# Side-chain replacements in an antibody Fv against a Pseudomonadota globin

The target is a globin from Pseudomonadota, possibly one domain of the protein: MKDIAQAIGRATVDAVVADFYTRVRAHPRLSIPFARVADWPRHEAHIAHFWWTSLGGERYLDVDYRVGPKHVEVGVTDALLDDWLALFATTLADHLPDELAAPWYERAARIGQSLLFLAAFAGHPHGGAPGGRA

The starting Fv, with its heavy and light chains each numbered sequentially, is: VH: EVQLVQSGAEVKKPGESLKISCKASGYKSFILQIGWVRQMPGKGLEWMGIIAVNVSRIRYSPSFQGQVTISADKSISTAYLQWSSLKASDTAMYYCARIQPPSRALDYWGQGTLVTVSS VL: DIQMTQSPSSLSASVGDRVTITCQASQDIYNSLNWYQQKPGKAPKLLIYDASKLQTGVPSRFSGSGSGTDFTLTISSLQPEDIATYYCQQGFDPSNQTFGQGTKVEIK

Predicted structure:
């Protein structure tokens, strides 16, 4: 059960993340918070590593602090999270069978909800990076 | 083929509680999002809110926030719409429908549940 | 809130006529506009999604066009079974997917 990362495979995690952020850049609302990303390949590599370890995989990058994803002007809103999760779900469905896509999607939804809770307590306006830790 | 089967018609009095259901079957995606739509007698369609069933993420239309409760039981692929205290103005047809991402189109609809609230 | 305004509220046309219904959004919704048909006593049925894409099983006499704020549903040759009320709906705002007020189509 906890070997979701190995069942999916690292190459597939990389492909999902790359495809997802290609879709994000083309999205009418999600693209706006990501306008400040300067190095998409590096950003995507850090996000892919995050998801790999979140799904139970062993670390393979030497990321020493929260810098890669730390463009967190935390302003995650319900509307941005809705857009993010919908786009992520369709991306997952395009790459994975349901039994692998579903647990990854559910984890993303839990993380997103936690970021909304933190944003509400911090009083941040909307407009922050969607999916939080990206 | 996706099917949404709603619970039967209800005749209630003001102040009573009510919970109606929408059971989904025949879908292939791990994503199940159910929207609720109200249609008052002789009127148009009104968006009430949405639930992503597998993760219990709920969003309400501003007009319905605090007026109803949307919930789900993912183990039986069922969404619910609930009132704690019905009003006569809640008399309407209530539809559930599946949300097709990314268009957010309502591509499959339940048959509707008529709720009549009268003294 | 994104408000959706349909025109006309109702119309009567003869079998074989070309029928056009318009829908206007209060802000740019890109192509995130869906069209539904509702016959009396029945649940609505999806006709067109993403402004112009025909849902599976819908006759080709139905078509959608437009983007931004102005959208059109066209029935190229009205049939007796097309008597219904037609609704547009924006899918752009995930928190509030508002409908237009509807257009009732009748046969004269």
């Amino acid at each position: 059960m906890k070997d979701i990362a190995q069942a999916i495979g690292r190459a597939t995690v990389d492909a999902v993340v790359a495809d997802f952020y290609t879709r994000v850049r083309a999205h009418p609302r999600l693209s706006i918070p990501f306008a400040r990303v300067a190095d998409w390949p590096r950003h995507e590599a850090h996000i892919a590593h995050f998801w790999w370890t979140s799904l139970g995989g062993e670390r393979y990058l030497d990321v020493d602090y929260r810098v890669g994803p730390k463009h967190v002007e935390v302003g995650v809103t319900d509307a941005l999270l809705d857009d993010w999760l919908a786009l992520f779900a369709t991306t997952l469905a395009d790459h994975l069978p349901d039994e692998l896509a579903a647990p990854w999607y559910e984890r993303a939804a839990r993380i997103g909800q936690s970021l909304l809770f933190l944003a509400a307590f911090a009083g941040h306006p909307h407009g922050g990076a969607p999916g939080g830790r990206a | 083929e996706v099917q949404l089967v709603q619970s039967g018609a209800e005749v209630k009095k003001p102040g009573e509680s009510l919970k109606i259901s929408c059971k989904a079957s025949g879908y292939k995606s791990f994503i199940l999002q159910i929207g609720w739509v109200r249609q008052m007698p002789g009127k148009g369609l009104e968006w009430m809110g949405i639930i992503a069933v597998n993760v219990s993420r709920i969003r309400y239309s501003p007009s319905f926030q605090g007026q109803v409760t949307i919930s789900a039981d993912k183990s039986i692929s069922t969404a619910y719409l609930q009132w704690s205290s019905l009003k006569a103005s809640d008399t309407a047809m209530y539809y559930c429908a599946r949300i097709q991402p990314p268009s957010r189109a309502l591509d499959y609809w339940g048959q509707g549940t008529l709720v009549t609230v009268s003294s | 809130d994104i408000q959706m305004t349909q025109s006309p509220s109702s119309l009567s046309a003869s079998v074989g006529d070309r029928v056009t219904i318009t829908c206007q959004a209060s802000q740019d919704i890109y192509n995130s506009l869906n069209w539904y048909q509702q016959k009396p006593g029945k649940a609505p049925k999806l006709l067109i999604y993403d402004a112009s894409k025909l849902q599976t099983g819908v006759p080709s006499r139905f078509s959608g066009s437009g983007s931004g704020t102005d959208f059109t549903l066209t029935i190229s040759s009205l049939q007796p079974e097309d008597i219904a009320t037609y609704y547009c709906q924006q899918g752009f705002d995930p928190s509030n997917q508002t409908f237009g007020q509807g257009t009732k189509v009748e046969i004269k």

All the structures and binding effects here come from computation, and none has been measured.

1. The first candidate combines heavy I31→L, heavy P102→V and light P94→Y. In the starting design, heavy I31 rests against target A89, heavy P102 grazes target T90, and light P94 lies across target A79, D82 and D83. The candidate ranks about level with the start, which remains the running best. Heavy L31 reaches target A93 as well as A89, and heavy V102 makes a backbone hydrogen bond to target R29, but light Y94 keeps only target D82. Elsewhere, heavy N54 gains a hydrogen bond to target E106, while heavy R57 loses its bonds to target D78 and light F92 its bond to target R29. Gains and losses may simply cancel.

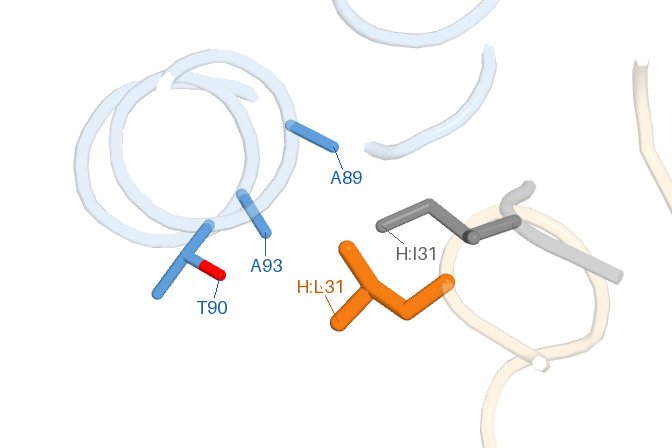
Heavy I31→L is shown near target A89, T90 and A93, with the old side chain gray, the new one orange and the target's residues blue. In every panel, a dashed line is a polar contact in that particular model; the text counts only contacts that most of the models share.

2. Heavy N54→Y, V55→K and R59→K all fall in CDR-H2. Heavy N54 only brushes target E106, heavy V55 sits against target Y105, E106 and A109, and heavy R59 contacts target D78 and forms a salt bridge with D82. Predicted affinity decreases. The model cannot place this candidate reliably, so there are no new contacts to read. Lysine may fit poorly in the compact valine site, or fail to reproduce arginine's broad hydrogen-bonding group, but the three replacements cannot be separated.

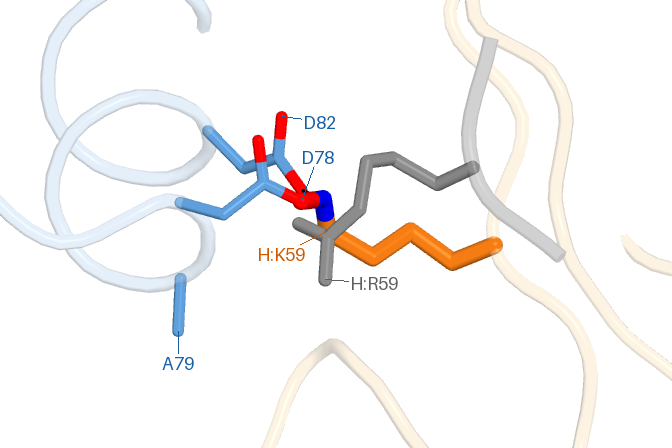
Heavy R59→K is shown with target D78, A79 and D82.

3. Next come heavy R57→P, R59→Y and P101→L. Heavy R57 forms salt bridges with target D78 and D82, hydrogen-bonds to the D78 backbone and to Q113, and leans on L81. Heavy R59 shares the same two aspartates, while heavy P101 lies at the edge of target T90. This candidate ranks far lower than the running best, and its binding geometry is uncertain. Removing both positive charges from an acidic patch is a plausible cause, although proline could also distort the CDR-H2 backbone.

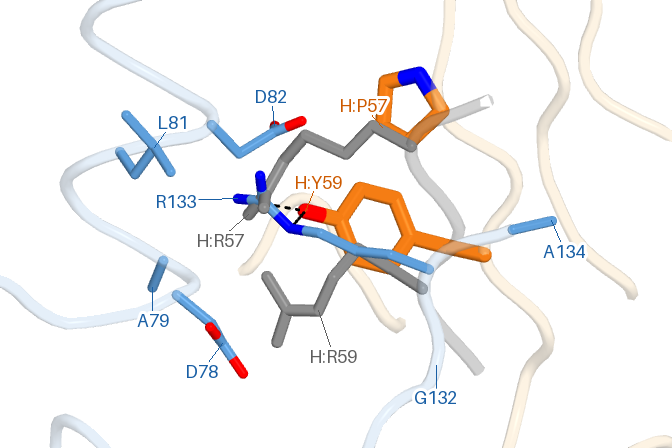
Heavy R57→P and R59→Y are shown with target D78, A79, L81, D82, G132, R133 and A134.

4. Heavy F30→N is a single replacement in CDR-H1, where the phenyl ring nestles among target A89, A93, D98, A101, A102 and Y105. The result is a decrease in predicted affinity, with no dependable model of the complex. Because nothing else changes, the loss belongs to this position. Alanines leave room on a helical surface for a large nonpolar group, and a small polar amide probably covers that surface poorly and pays a price for shedding water.

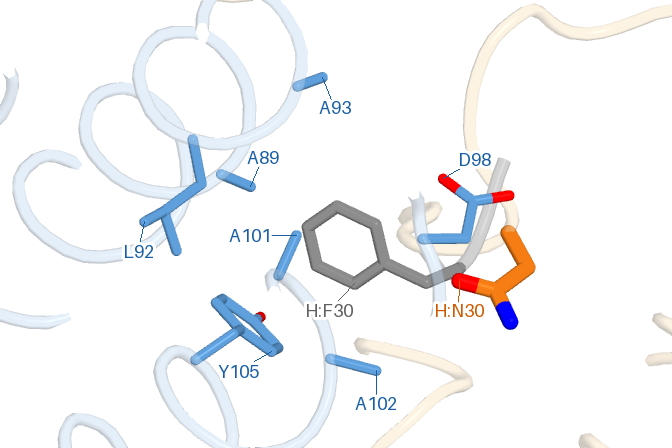
Heavy F30→N is shown among target A89, L92, A93, D98, A101, A102 and Y105.

5. This candidate carries heavy S29→K, heavy F30→L and light S95→H. The two serines have only marginal contacts, heavy S29 with target D98 and light S95 with target D82, while heavy F30 occupies the alanine-rich patch. The ranking is essentially unchanged, and the starting design stays the running best. Heavy L30 retains target A89, A93, A102 and Y105. Heavy K29 remains peripheral, and light H95 finds no lasting partner. Heavy K28 and P102 pick up hydrogen bonds to target A93 and R29, respectively, as light F92 loses its bond to R29. Set beside asparagine, leucine suggests that heavy position 30 needs nonpolar bulk more than an aromatic ring, though the other shifts could mask a small cost.

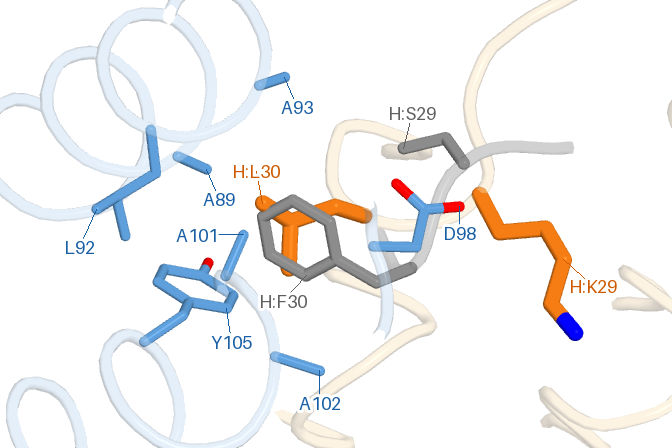
Heavy F30→L and S29→K are shown with target A89, L92, A93, D98, A101, A102 and Y105.

6. Heavy F30→A and R57→G are joined by light Y30→F. The heavy residues contact the target's alanine-rich patch and its D78/D82 pair, respectively, and light Y30 lies against target P28. Predicted affinity decreases sharply, and no trustworthy arrangement emerges. The light replacement removes just a hydroxyl, whereas the heavy ones strip away two extensively engaged side chains. They are the likelier causes, but their shares are unknown.

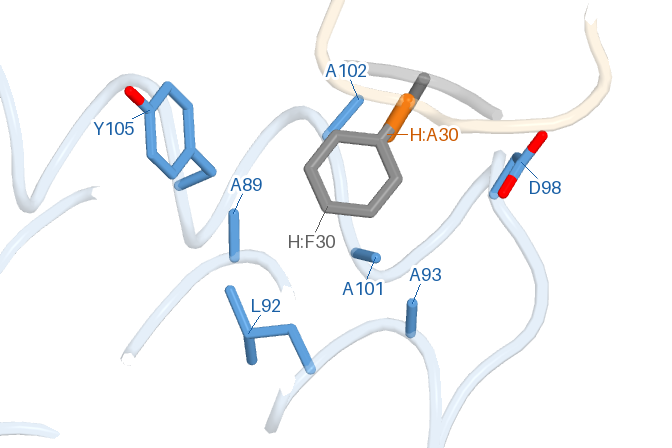
Heavy F30→A is shown with target A89, L92, A93, D98, A101, A102 and Y105.

7. Here the replacements are heavy K28→R, Q33→Y and N54→L. Heavy K28 skims target D98, heavy Q33 has no consistent target contact, and heavy N54 only just reaches target E106. The candidate ranks higher and becomes the running best, carrying all three forward. Heavy Y33 hydrogen-bonds to target Y105, and heavy L54 settles against target A102, Y105 and E106. Heavy R28 is still marginal to target D98 in this model. The gain plausibly comes from engaging target Y105 more fully while keeping the existing anchors, but no single replacement can be credited.

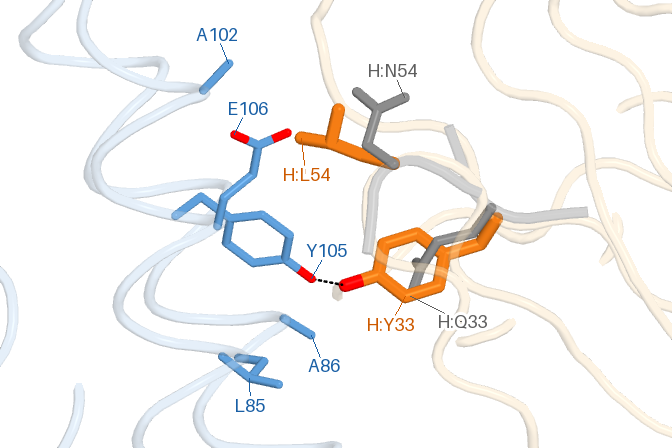
Heavy N54→L and Q33→Y are shown with target L85, A86, A102, Y105 and E106.

8. Heavy V55→H changes only the valine that meets target Y105, E106 and A109. Against the new running best, it ranks far lower. Heavy H55 still touches target Y105 and A109 and even adds a hydrogen bond to Y105, but contact with E106 disappears. These contacts alone do not explain so large a drop. The site may suit a compact nonpolar side chain better than a wider polar ring, and a new hydrogen bond is no guarantee of improvement.

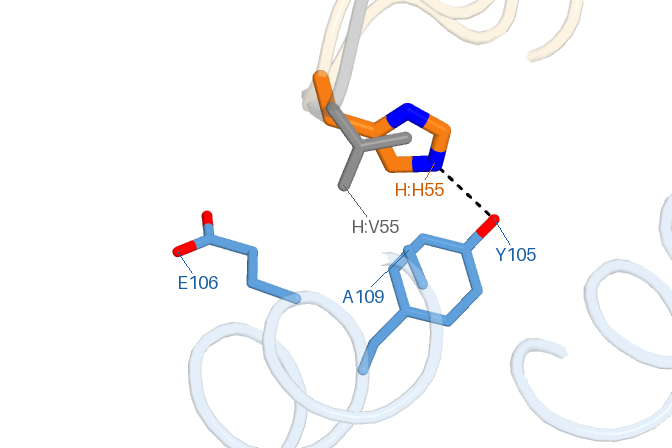
Heavy V55→H is shown beside target Y105, E106 and A109.

9. In CDR-H3, heavy P102→Y replaces a proline that now rests on target T90. Predicted affinity hardly moves, so the running best keeps proline. The tyrosine contacts target L87 instead, apparently trading one modest contact for another. Together with the valine in candidate 1, this suggests a fairly permissive position.

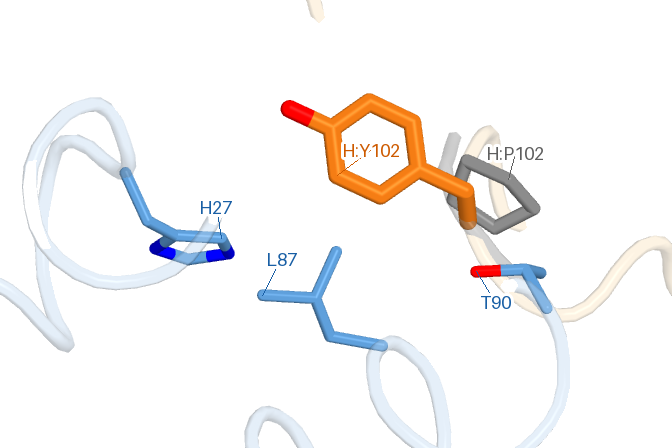
Heavy P102→Y is shown with target H27, L87 and T90.

10. Heavy I31→L is now made alone, at a position whose isoleucine touches target A89. The candidate and the running best rank about equally, and isoleucine is retained. Leucine touches the same alanine, without the extra reach to target A93 seen in candidate 1. The two isomers seem to serve this small nonpolar contact equally well.

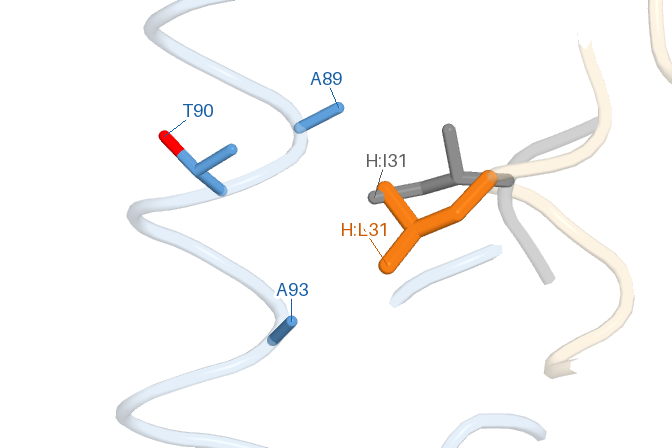
Heavy I31→L is shown near target A89, T90 and A93.

11. Heavy Y33→M, V55→G and R104→G are made together. Heavy Y33 hydrogen-bonds to target Y105, and heavy V55 covers target Y105, E106 and A109. Heavy R104 forms a salt bridge with target D83 but also sits near the like charge of target R29. This combination ranks lower. Heavy M33 contacts target A86 with no bond to Y105, heavy G55 keeps only a faint contact with target A109, and heavy G104 has no stable partner. Any relief of charge repulsion appears to be outweighed by the lost packing and polar bonds.

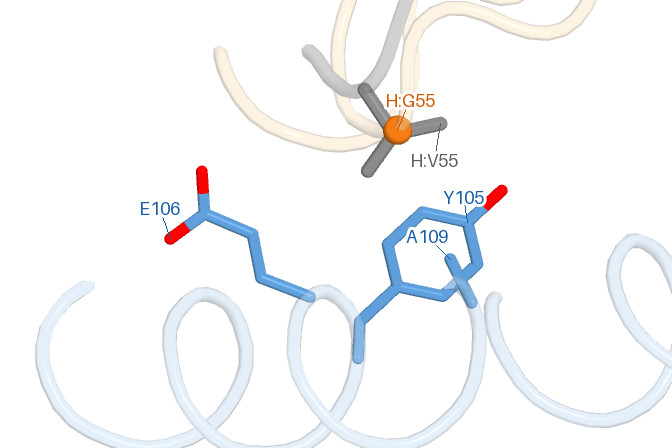
Heavy V55→G is shown with target Y105, E106 and A109.

12. Light S32→W alters a CDR-L1 serine that makes only glancing contact with target R29. Predicted affinity increases, and this candidate becomes the running best. The tryptophan lies against target H27 and P28, a loop that light Y30 and F92 already touch. Its broad indole probably buries histidine and proline surfaces that serine is too short to reach. As the only change, it earns the credit for the gain.

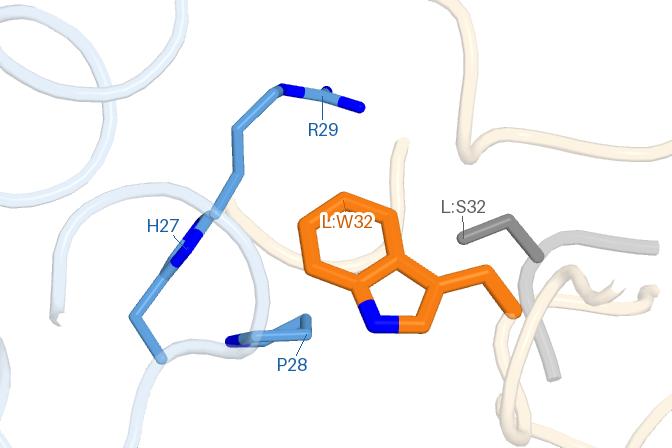
Light S32→W is shown with target H27, P28 and R29.

13. Heavy R59→T accompanies light Y30→L and P94→G. Heavy R59 contacts target D78 and pairs with D82, light Y30 rests on target P28, and light P94 touches target A79 and D82. A large decrease in predicted affinity follows. Heavy T59 hydrogen-bonds to target D82 but offers no charge and misses D78. Light L30 keeps target P28, while light G94 merely brushes target R29. The likely damage is around target D82, where both a salt bridge and the proline's packing vanish, and glycine may also loosen CDR-L3.

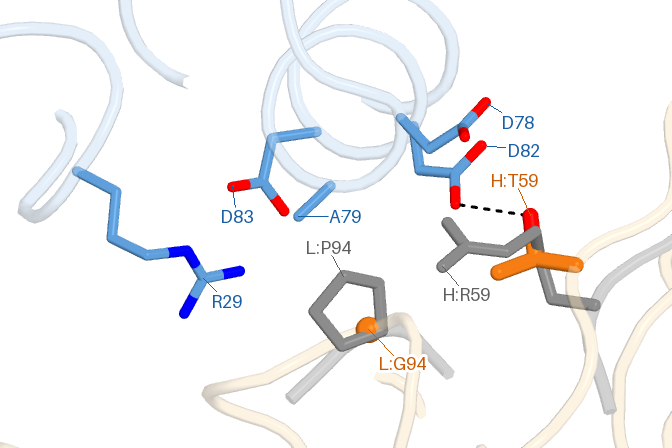
Heavy R59→T and light P94→G are shown with target R29, D78, A79, D82 and D83.

14. The replacements here are heavy R28→G, R57→L and P102→L. In the current running best, heavy R28 forms a salt bridge with target D98 and lies against A93, hydrogen-bonding to its backbone. Heavy R57 ties together target D78, L81, D82 and Q113, and heavy P102 lightly touches target T90. The candidate ranks far lower, and the Fv is modelled in a different pose. Heavy G28 makes no persistent contact, heavy L57 meets target F121 and A122, and heavy L102 meets target Q113. These contacts reflect the repositioned antibody, which suggests that the two arginines help hold the original orientation.

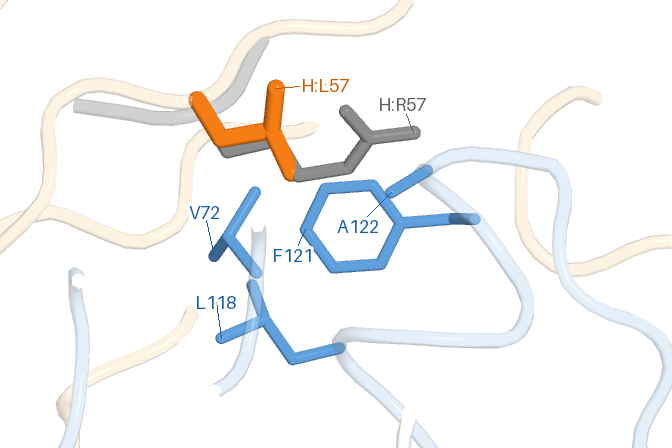
Heavy R57→L is shown with target V72, L118, F121 and A122, with the old binder laid onto the new pose.

15. Heavy S29→Y, F30→E and Y33→N all lie in CDR-H1. Heavy S29 now hydrogen-bonds to target D98, heavy F30 fills the alanine-rich patch, and heavy Y33 touches target A86 and bonds to Y105. Predicted affinity decreases steeply. All three new residues make only slight contacts: heavy Y29 with target D98, E99 and A102, heavy E30 with target D98, and heavy N33 with target Y105. Heavy I31 gains contact with target Y105, but heavy P101 loses target T90 and heavy K74 approaches the like charge of target R110. A carboxylate facing nonpolar surface beside an aspartate is a likely liability, although the lost hydrogen bonds may matter too.

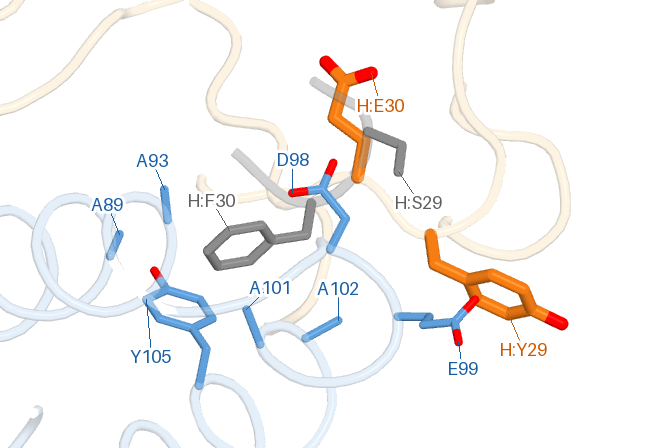
Heavy F30→E and S29→Y are shown with target A89, A93, D98, E99, A101, A102 and Y105.

The overall best is candidate 12, which carries heavy K28→R, Q33→Y and N54→L plus light S32→W. It ranks far higher than the start, and its interface is predicted with confidence: VH: EVQLVQSGAEVKKPGESLKISCKASGYRSFILYIGWVRQMPGKGLEWMGIIAVLVSRIRYSPSFQGQVTISADKSISTAYLQWSSLKASDTAMYYCARIQPPSRALDYWGQGTLVTVSS VL: DIQMTQSPSSLSASVGDRVTITCQASQDIYNWLNWYQQKPGKAPKLLIYDASKLQTGVPSRFSGSGSGTDFTLTISSLQPEDIATYYCQQGFDPSNQTFGQGTKVEIK

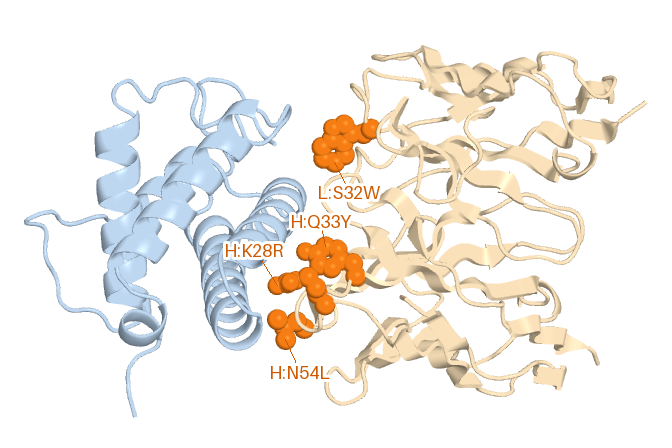
The final complex is shown with the target pale blue, the binder pale orange and the side chains that differ from the start as orange spheres.

On the target's helical face, the predictions favor nonpolar cover. Heavy position 30 needs a large hydrophobic side chain, phenylalanine or perhaps leucine, against target A89, A93, A102 and Y105. Heavy position 55 does best with compact valine beside target Y105 and A109. Heavy Y33 and L54 add a hydrogen bond and packing at target Y105, though their benefit is seen only together with heavy R28. At the target's H27/P28 loop, a broad aromatic is favored at light position 32, alongside light Y30 and F92.

For the target's acidic residues, the predictions favor positive partners: heavy R57 and R59 at D78 and D82, with light P94 packed nearby. Heavy R28, R104 and the framework residue K74 also pair with target D98, D83 and E106, respectively, although none of these salt bridges is tested alone. Heavy positions 31 and 102 allow some variation without clear gain. The changes to avoid are small or polar residues at heavy position 30, histidine and probably lysine or glycine at heavy position 55, and loss of either CDR-H2 arginine, which accompanies a lower rank in every combination tried.